# Refining an antibody against SKP1-like protein 1A

The target is SKP1-like protein 1A from Nicotiana sylvestris, or possibly one domain of it. The antibody Fv sits on a largely helical site that includes the end of the target chain.

Target sequence: MVEHHDASNIIPLPNVDTETLVKIIEYLKKHAEISGSDEEEIKKTKSKDFDKEFVSVKMQRLVNIIFAANFLHIKALLGHCGQAVADKI

Starting Fv: VH: QVQLVQSGAEVKKPGASVKVSCKASGYTSTFQVLHWVRQAPGQGLEWMGWINLQNGATNFAQIFQGRVTLTRDTSISTAYMDLNRLKSDDTAVYYCARLILIQDDHNPFFKAVWGAGTTVTVSS VL: DIQMTQSPSSLSASVGDRVTITCQASQDIGDDLNWYQQQPGKAPKLLIYDADELHTGVPSRFSGSGSGTDFTFTISSLQPEDIGTYYCQQSYSGITFGGGTKLEIK

Computed backbone of the complex, before any changes:
Amino acid sequence: MVEHHDASNIIPLPNVDTETLVKIIEYLKKHAEISGSDEEEIKKTKSKDFDKEFVSVKMQRLVNIIFAANFLHIKALLGHCGQAVADKI
Amino acid sequence: QVQLVQSGAEVKKPGASVKVSCKASGYTSTFQVLHWVRQAPGQGLEWMGWINLQNGATNFAQIFQGRVTLTRDTSISTAYMDLNRLKSDDTAVYYCARLILIQDDHNPFFKAVWGAGTTVTVSS
Amino acid sequence: DIQMTQSPSSLSASVGDRVTITCQASQDIGDDLNWYQQQPGKAPKLLIYDADELHTGVPSRFSGSGSGTDFTFTISSLQPEDIGTYYCQQSYSGITFGGGTKLEIK
């Protein structure tokens, strides 16, 4: 039916499961909150604290996020998670 | 498939330096951190350090600080480990190892890949 | 530096036996512990990561358990190809290997 075109407000995200997508949205929302601050030193501190906590997870979670961040072209997230993987092996 | 090909055996005198290479063949898409681990004859494994092949960042075991240098040449997919002021107890097999990240549709995974090792003998 | 103490340093077992190797960290390392196998003349091979997760392609007879300071590696039914030396490795702060456990097959 024609309705396949009209019902697709959902962008398909192959290679990204729901749990991983939730984590990525959390990352993006937090960084959007931080970028609204005018004070550069506060932005750097909040970002470092959040990012450190964000990557304190099990290896498979990091791998899932890395592939999703690469697919979505989120370079900062890709870099942080990649370093966390390196620290675990 | 990704393989790590290491340079050949080396024989050195105390006080010299050695440069071991580790060349990746095959493609990995997202992240490339490479570790160096050594093993003296009849002994266990000893981690030396890692290098991030994307940005050149490094980290070293404290015992090797000041003696080891890790570099890379991304144009030929090769990493290098330089160890200077060699002593007889640096006689060991030197391994490179890395994690490759493999994308499956919705279940990505990793593989740990090791080179075959490079024997470095330090003798008077 | 975090010290990793492996027990036993060597053991000998028959095909079909259950084999258990232990590893103790000098401080709490959470789940940041890996297990490796090294066969004679070969490079190490990752078996278990995050204390209890099976690395891809590793047979299910291999398993790991524990957290904090005390960790156990188990082969449920020993096979001839399992000969080698087994190492634990922490990744909580830096990277440190245990002293190894040499496994011989009778």

Numbering is sequential along each chain. Every structure and every shift in binding here is a computed prediction, untested by experiment.

At the start, the heavy chain covers the target's M59, V63, I66 and F67 and the stretch from G82 to I89. Light-chain aspartates pair with the target's K58 and K88. Each mutant is built on the running best and compared with it.

## Heavy-chain Q103I and light-chain D50K

Q103, in CDR-H3, rests on the target's F67. D50, in CDR-L2, lies against target K58 and M59, hydrogen-bonds to the M59 backbone and forms a salt bridge with K88.

The mutant scores far below the starting design and has no reliable pose. A lysine placed between target lysines probably turns attraction into repulsion, though Q103I may also contribute.

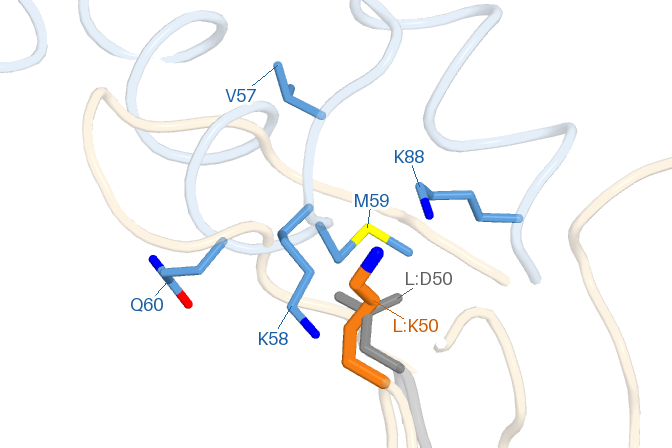
Light-chain D50K overlaid on the earlier pose near target K58, M59 and K88, with the old side chain gray, the new orange and target residues blue. The close-ups each come from a single predicted structure, whose polar contacts are dashed; the text goes by what most predictions agree on, which may be fewer bonds.

## Heavy-chain I102A and D104N

Both positions are in CDR-H3, where I102 grazes the target's F67 and D104 its N15.

This pair lands far below the running best, with no dependable placement. Such faint contacts do not explain the loss.

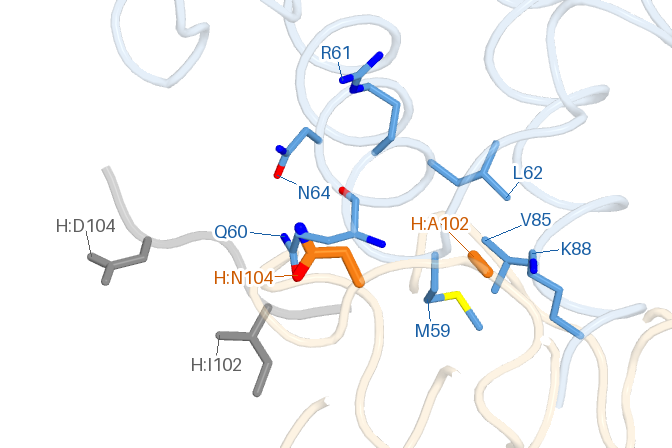
Heavy-chain I102A and D104N overlaid on the earlier pose, with target M59, Q60, R61 and N64.

## Heavy-chain N52E and light-chain D31P

N52, in CDR-H2, just reaches the target's Q83, while D31, in CDR-L1, forms a salt bridge with target K58.

The result scores far below the running best, and its pose is uncertain. Proline removes the charge facing K58 and constrains the backbone, a plausible cause that cannot be separated from N52E.

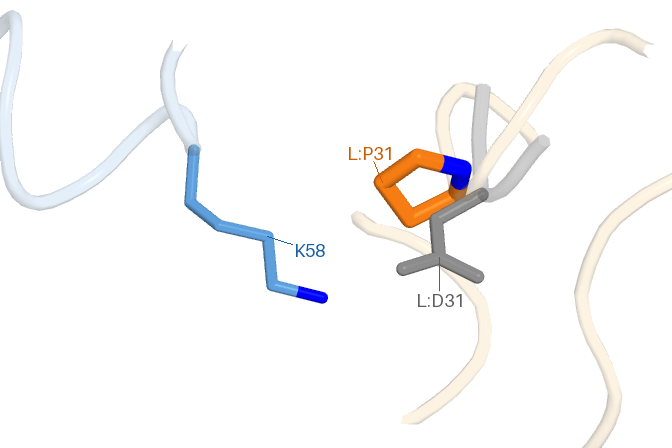
Light-chain D31P overlaid on the earlier pose beside target K58.

## Heavy-chain H35L and Q103T

H35, in CDR-H1, sits against the target's terminal I89, and Q103 against its F67.

The mutant scores below the running best. Both contacts survive, and heavy-chain N52 gains a hydrogen bond to target Q83, so the contacts offer no clear explanation. Leucine may be too apolar beside the target's exposed backbone.

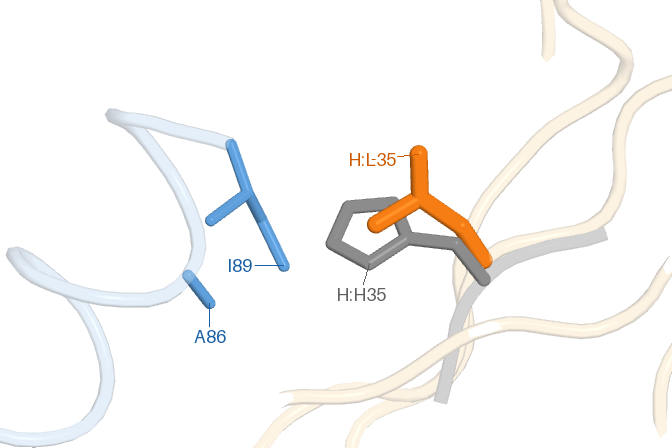
Heavy-chain H35L with target A86 and I89.

## Heavy-chain T30P and I102G

T30, in CDR-H1, brushes the target's N70 and L78, and I102 brushes its F67.

Together the changes score far below the running best, and no convincing pose emerges. Proline and glycine both alter backbone freedom, so disturbed loop shape is a reasonable guess.

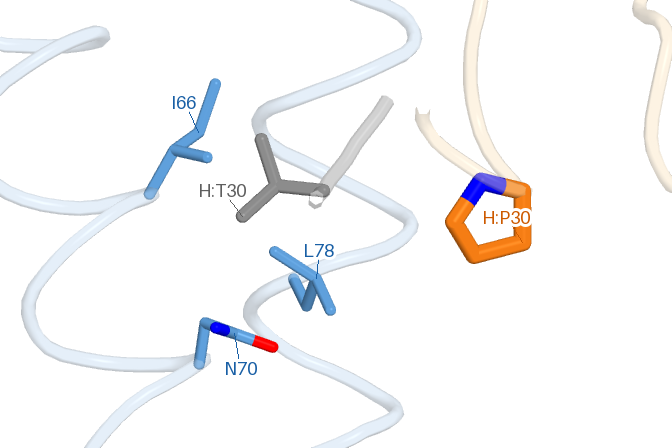
Heavy-chain T30P overlaid on the earlier pose near target I66, N70 and L78.

## Heavy-chain I102S and light-chain D32F

I102 has only its glancing contact with target F67. D32, in CDR-L1, makes a salt bridge to target K88.

This mutant scores about level with the running best and is not kept. S102 still skims F67, F32 lies against K88, and heavy-chain F31 picks up target L78. A ring along the lysine's hydrocarbon stem may make up for the lost charge pair.

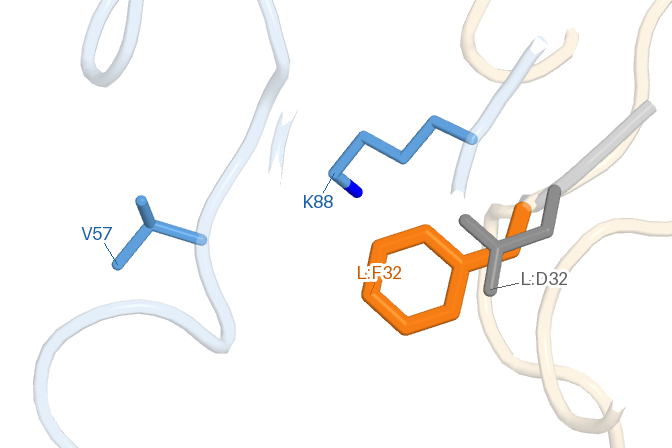
Light-chain D32F with target V57 and K88.

## Heavy-chain F109Y and light-chain G30R

F109, in CDR-H3, lightly touches the target's Q60, V63 and F67. G30, in CDR-L1, has no lasting target contact.

The pair scores above the running best, and both changes carry forward. Y109 stays marginal, near Q60 and V63, while R30 hydrogen-bonds to target S56. The arginine's reach is the likelier benefit, although neither change is tested alone.

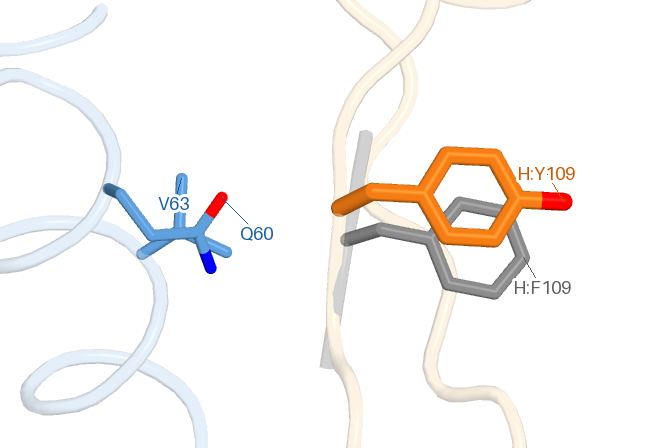
Heavy-chain F109Y with target Q60 and V63.

## Heavy-chain P108N and light-chain D32Y

P108, in CDR-H3, lies on the target's V63, N64 and F67, with a backbone hydrogen bond to Q60. D32 still pairs with target K88.

Scoring above the running best, this mutant replaces it. N108 keeps the Q60 bond and F67 contact and adds a hydrogen bond to N64, while Y32 lies along K88. Light-chain R30 shifts to the S56 backbone, and heavy-chain L99 loses target V85. Since the earlier mutant with a ring at 32 only broke even, the asparagine pairing may be what helps, but tyrosine's hydroxyl could matter too.

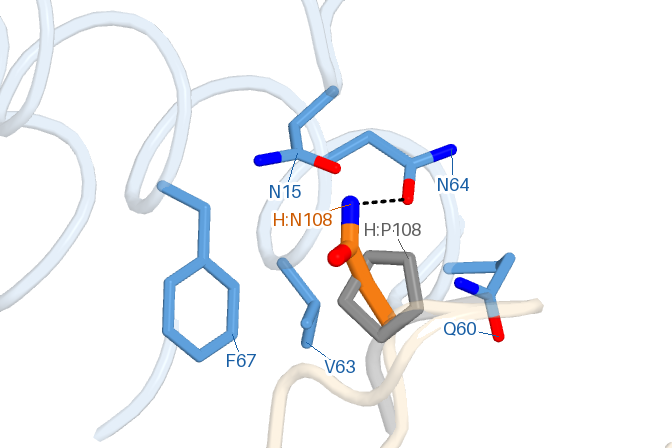
Heavy-chain P108N with target Q60, V63, N64 and F67.

## Heavy-chain I102D and Q103G

I102 skims the target's F67, and Q103 rests against it.

The mutant falls below the running best. Both new residues only graze F67, and heavy-chain F31 and H35 lose their packing on target A86 and I89. Less cover for F67 may loosen the wider heavy-chain fit.

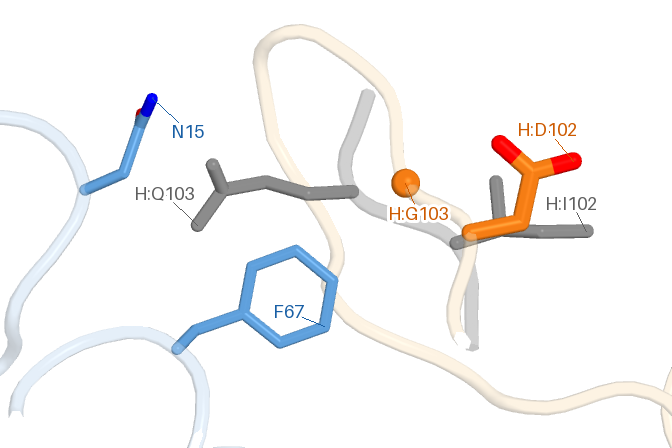
Heavy-chain I102D and Q103G with target N15 and F67.

## Heavy-chain H35K and I102M

H35 now hydrogen-bonds to the target's A86 backbone and touches I89. I102 remains at the edge of target F67.

This combination scores above the running best and is carried forward. K35 packs against A86 and I89 and hydrogen-bonds to the backbone of both, and light-chain L46 joins in on I89. M102 stays peripheral. A long, positive donor probably suits the backbone oxygens at the target's chain end.

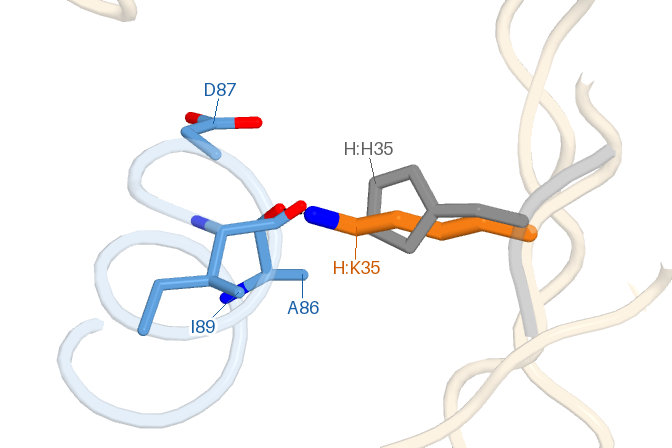
Heavy-chain H35K with target A86, D87 and I89.

## Heavy-chain T30I and M102I

T30 barely reaches the target's N70, and M102 its F67.

The mutant scores roughly even with the running best, which stands. I30 settles onto target I66, F67 and N70 with no net benefit, and I102 remains marginal. That isoleucine can return without evident cost suggests K35 drove the previous gain, unless I30 masks a loss.

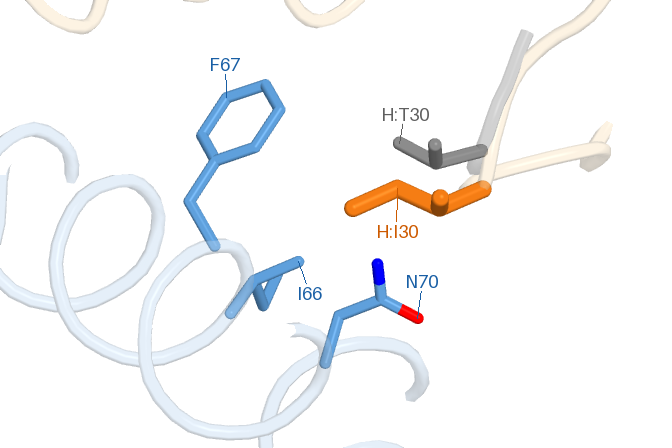
Heavy-chain T30I with target I66, F67 and N70.

## Heavy-chain F31L and light-chain S91D

F31, in CDR-H1, covers the target's G82, V85 and A86. S91, in CDR-L3, touches target K88 and hydrogen-bonds to its backbone.

These changes score about the same as the running best and are dropped. L31 loses steady contact, whereas D91 forms a salt bridge with K88 and a hydrogen bond to the I89 backbone. Heavy-chain K35 and light-chain Y36 gain bonds to the target's terminal backbone, but light-chain N34 loses its own, and light-chain D50 no longer packs against M59. Gains and losses seem to cancel.

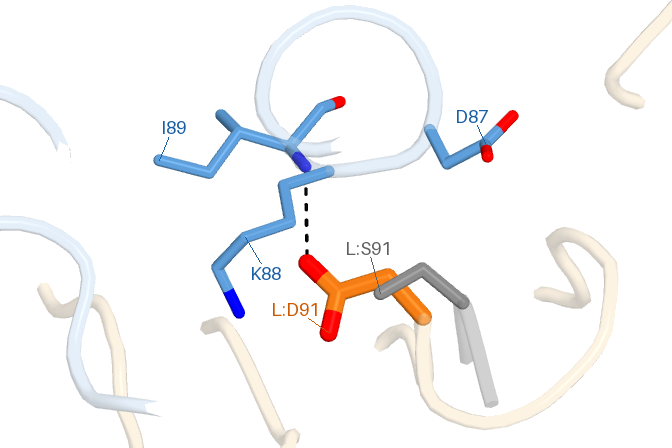
Light-chain S91D with target D87, K88 and I89.

## Heavy-chain K35F and Q103I

K35 holds the backbone of target A86 and I89, while Q103 lies on target F67.

The mutant scores far below the running best. The pose shifts: F35 touches I89 without hydrogen bonding, I103 only brushes target N15 and F67, and light-chain L46 leaves I89. A bulky ring with no donor probably fits the chain end poorly, though Q103I may share the blame.

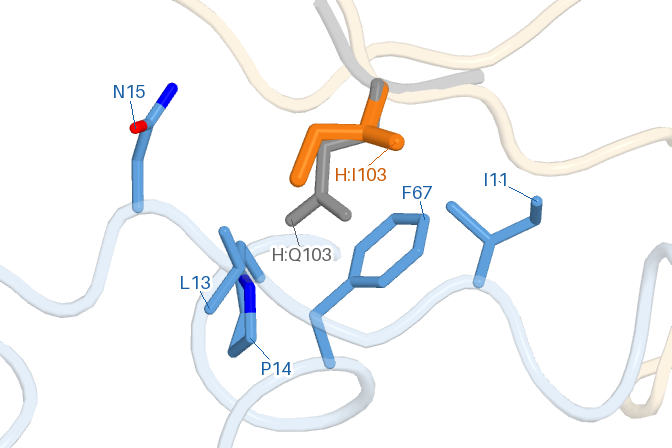
Heavy-chain Q103I, with the old binder overlaid on the new pose, near target P14, N15 and F67.

## Heavy-chain L99K and light-chain Y32W

L99, in CDR-H3, contacts the target's V85 and I89, and Y32 its K88.

This pair scores below the running best. K99 moves to target M59, and W32 spans D87 and K88. The light chain gains contacts with target K58 and I89, but heavy-chain F31 loses V85, W50 loses Q83, and K35 loses its I89 hydrogen bond. A charge in this hydrophobic spot likely costs more than the gains repay, although the larger ring could also interfere.

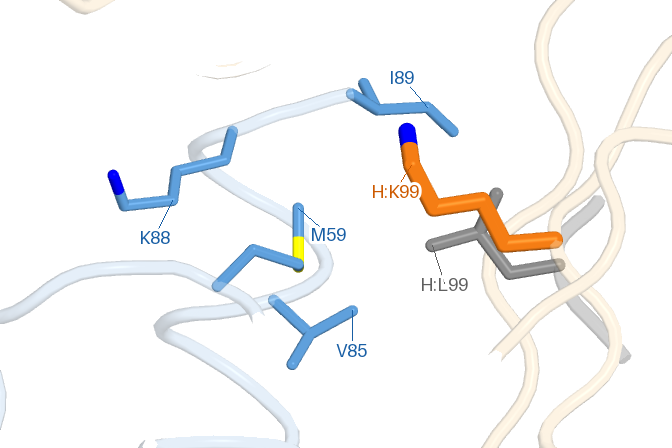
Heavy-chain L99K with target M59, V85, K88 and I89.

## Heavy-chain K35H and Q103G

K35 bonds to the backbone of target A86 and I89, and Q103 leans on target F67.

The mutant comes in below the running best. H35 keeps the A86 bond but not the one to I89, G103 scarcely meets F67, and light-chain L46 loses I89. New hydrogen bonds from heavy-chain N52 to target Q83 and from the heavy-chain H106 backbone to target N15 apparently cannot offset these losses.

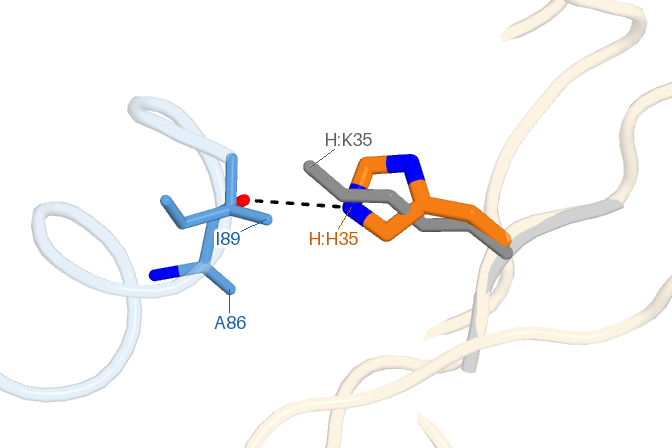
Heavy-chain K35H, with the old binder overlaid on the new pose, beside target A86 and I89.

## The best design

The best design carries heavy-chain H35K, I102M, P108N and F109Y with light-chain G30R and D32Y. It scores far above the start, and its predicted interface is moderately confident.

Final Fv: VH: QVQLVQSGAEVKKPGASVKVSCKASGYTSTFQVLKWVRQAPGQGLEWMGWINLQNGATNFAQIFQGRVTLTRDTSISTAYMDLNRLKSDDTAVYYCARLILMQDDHNNYFKAVWGAGTTVTVSS VL: DIQMTQSPSSLSASVGDRVTITCQASQDIRDYLNWYQQQPGKAPKLLIYDADELHTGVPSRFSGSGSGTDFTFTISSLQPEDIGTYYCQQSYSGITFGGGTKLEIK

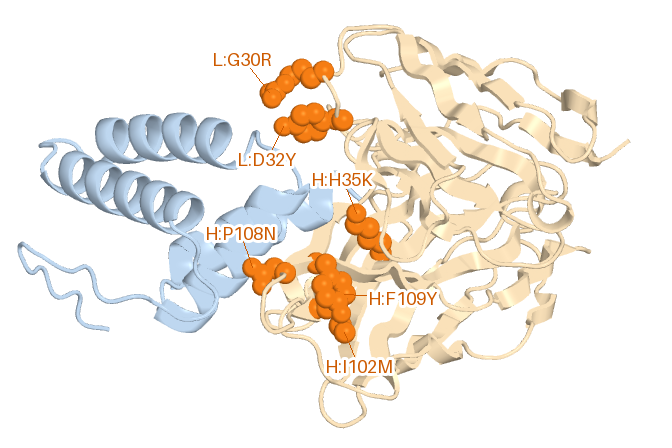
The final complex, with the target pale blue, the binder pale orange and changed side chains as orange spheres.

## What this target wants

Since every change came paired, preferences at single positions are inferences. At the target's chain end, the predictions favor a long hydrogen-bond donor, heavy-chain K35, amid hydrophobic support from heavy-chain F31, V33 and L99 and light-chain L46. Along the helix bearing F67, they favor heavy-chain L101 and Q103 on that ring, an amide at heavy-chain 108 for target N64, and heavy-chain F110 on target M59.

On the light chain, they favor acidic D31 and D50 facing target K58 and K88, tyrosine at 32 along K88, polar N34 and S91 for its backbone, and arginine at 30 reaching target S56.

The predictions argue against apolar residues at heavy-chain 35, lysine at heavy-chain 99 or light-chain 50, and proline at heavy-chain 30 or light-chain 31. Every mutant that replaces heavy-chain Q103 also scores lower, so that glutamine is best left alone.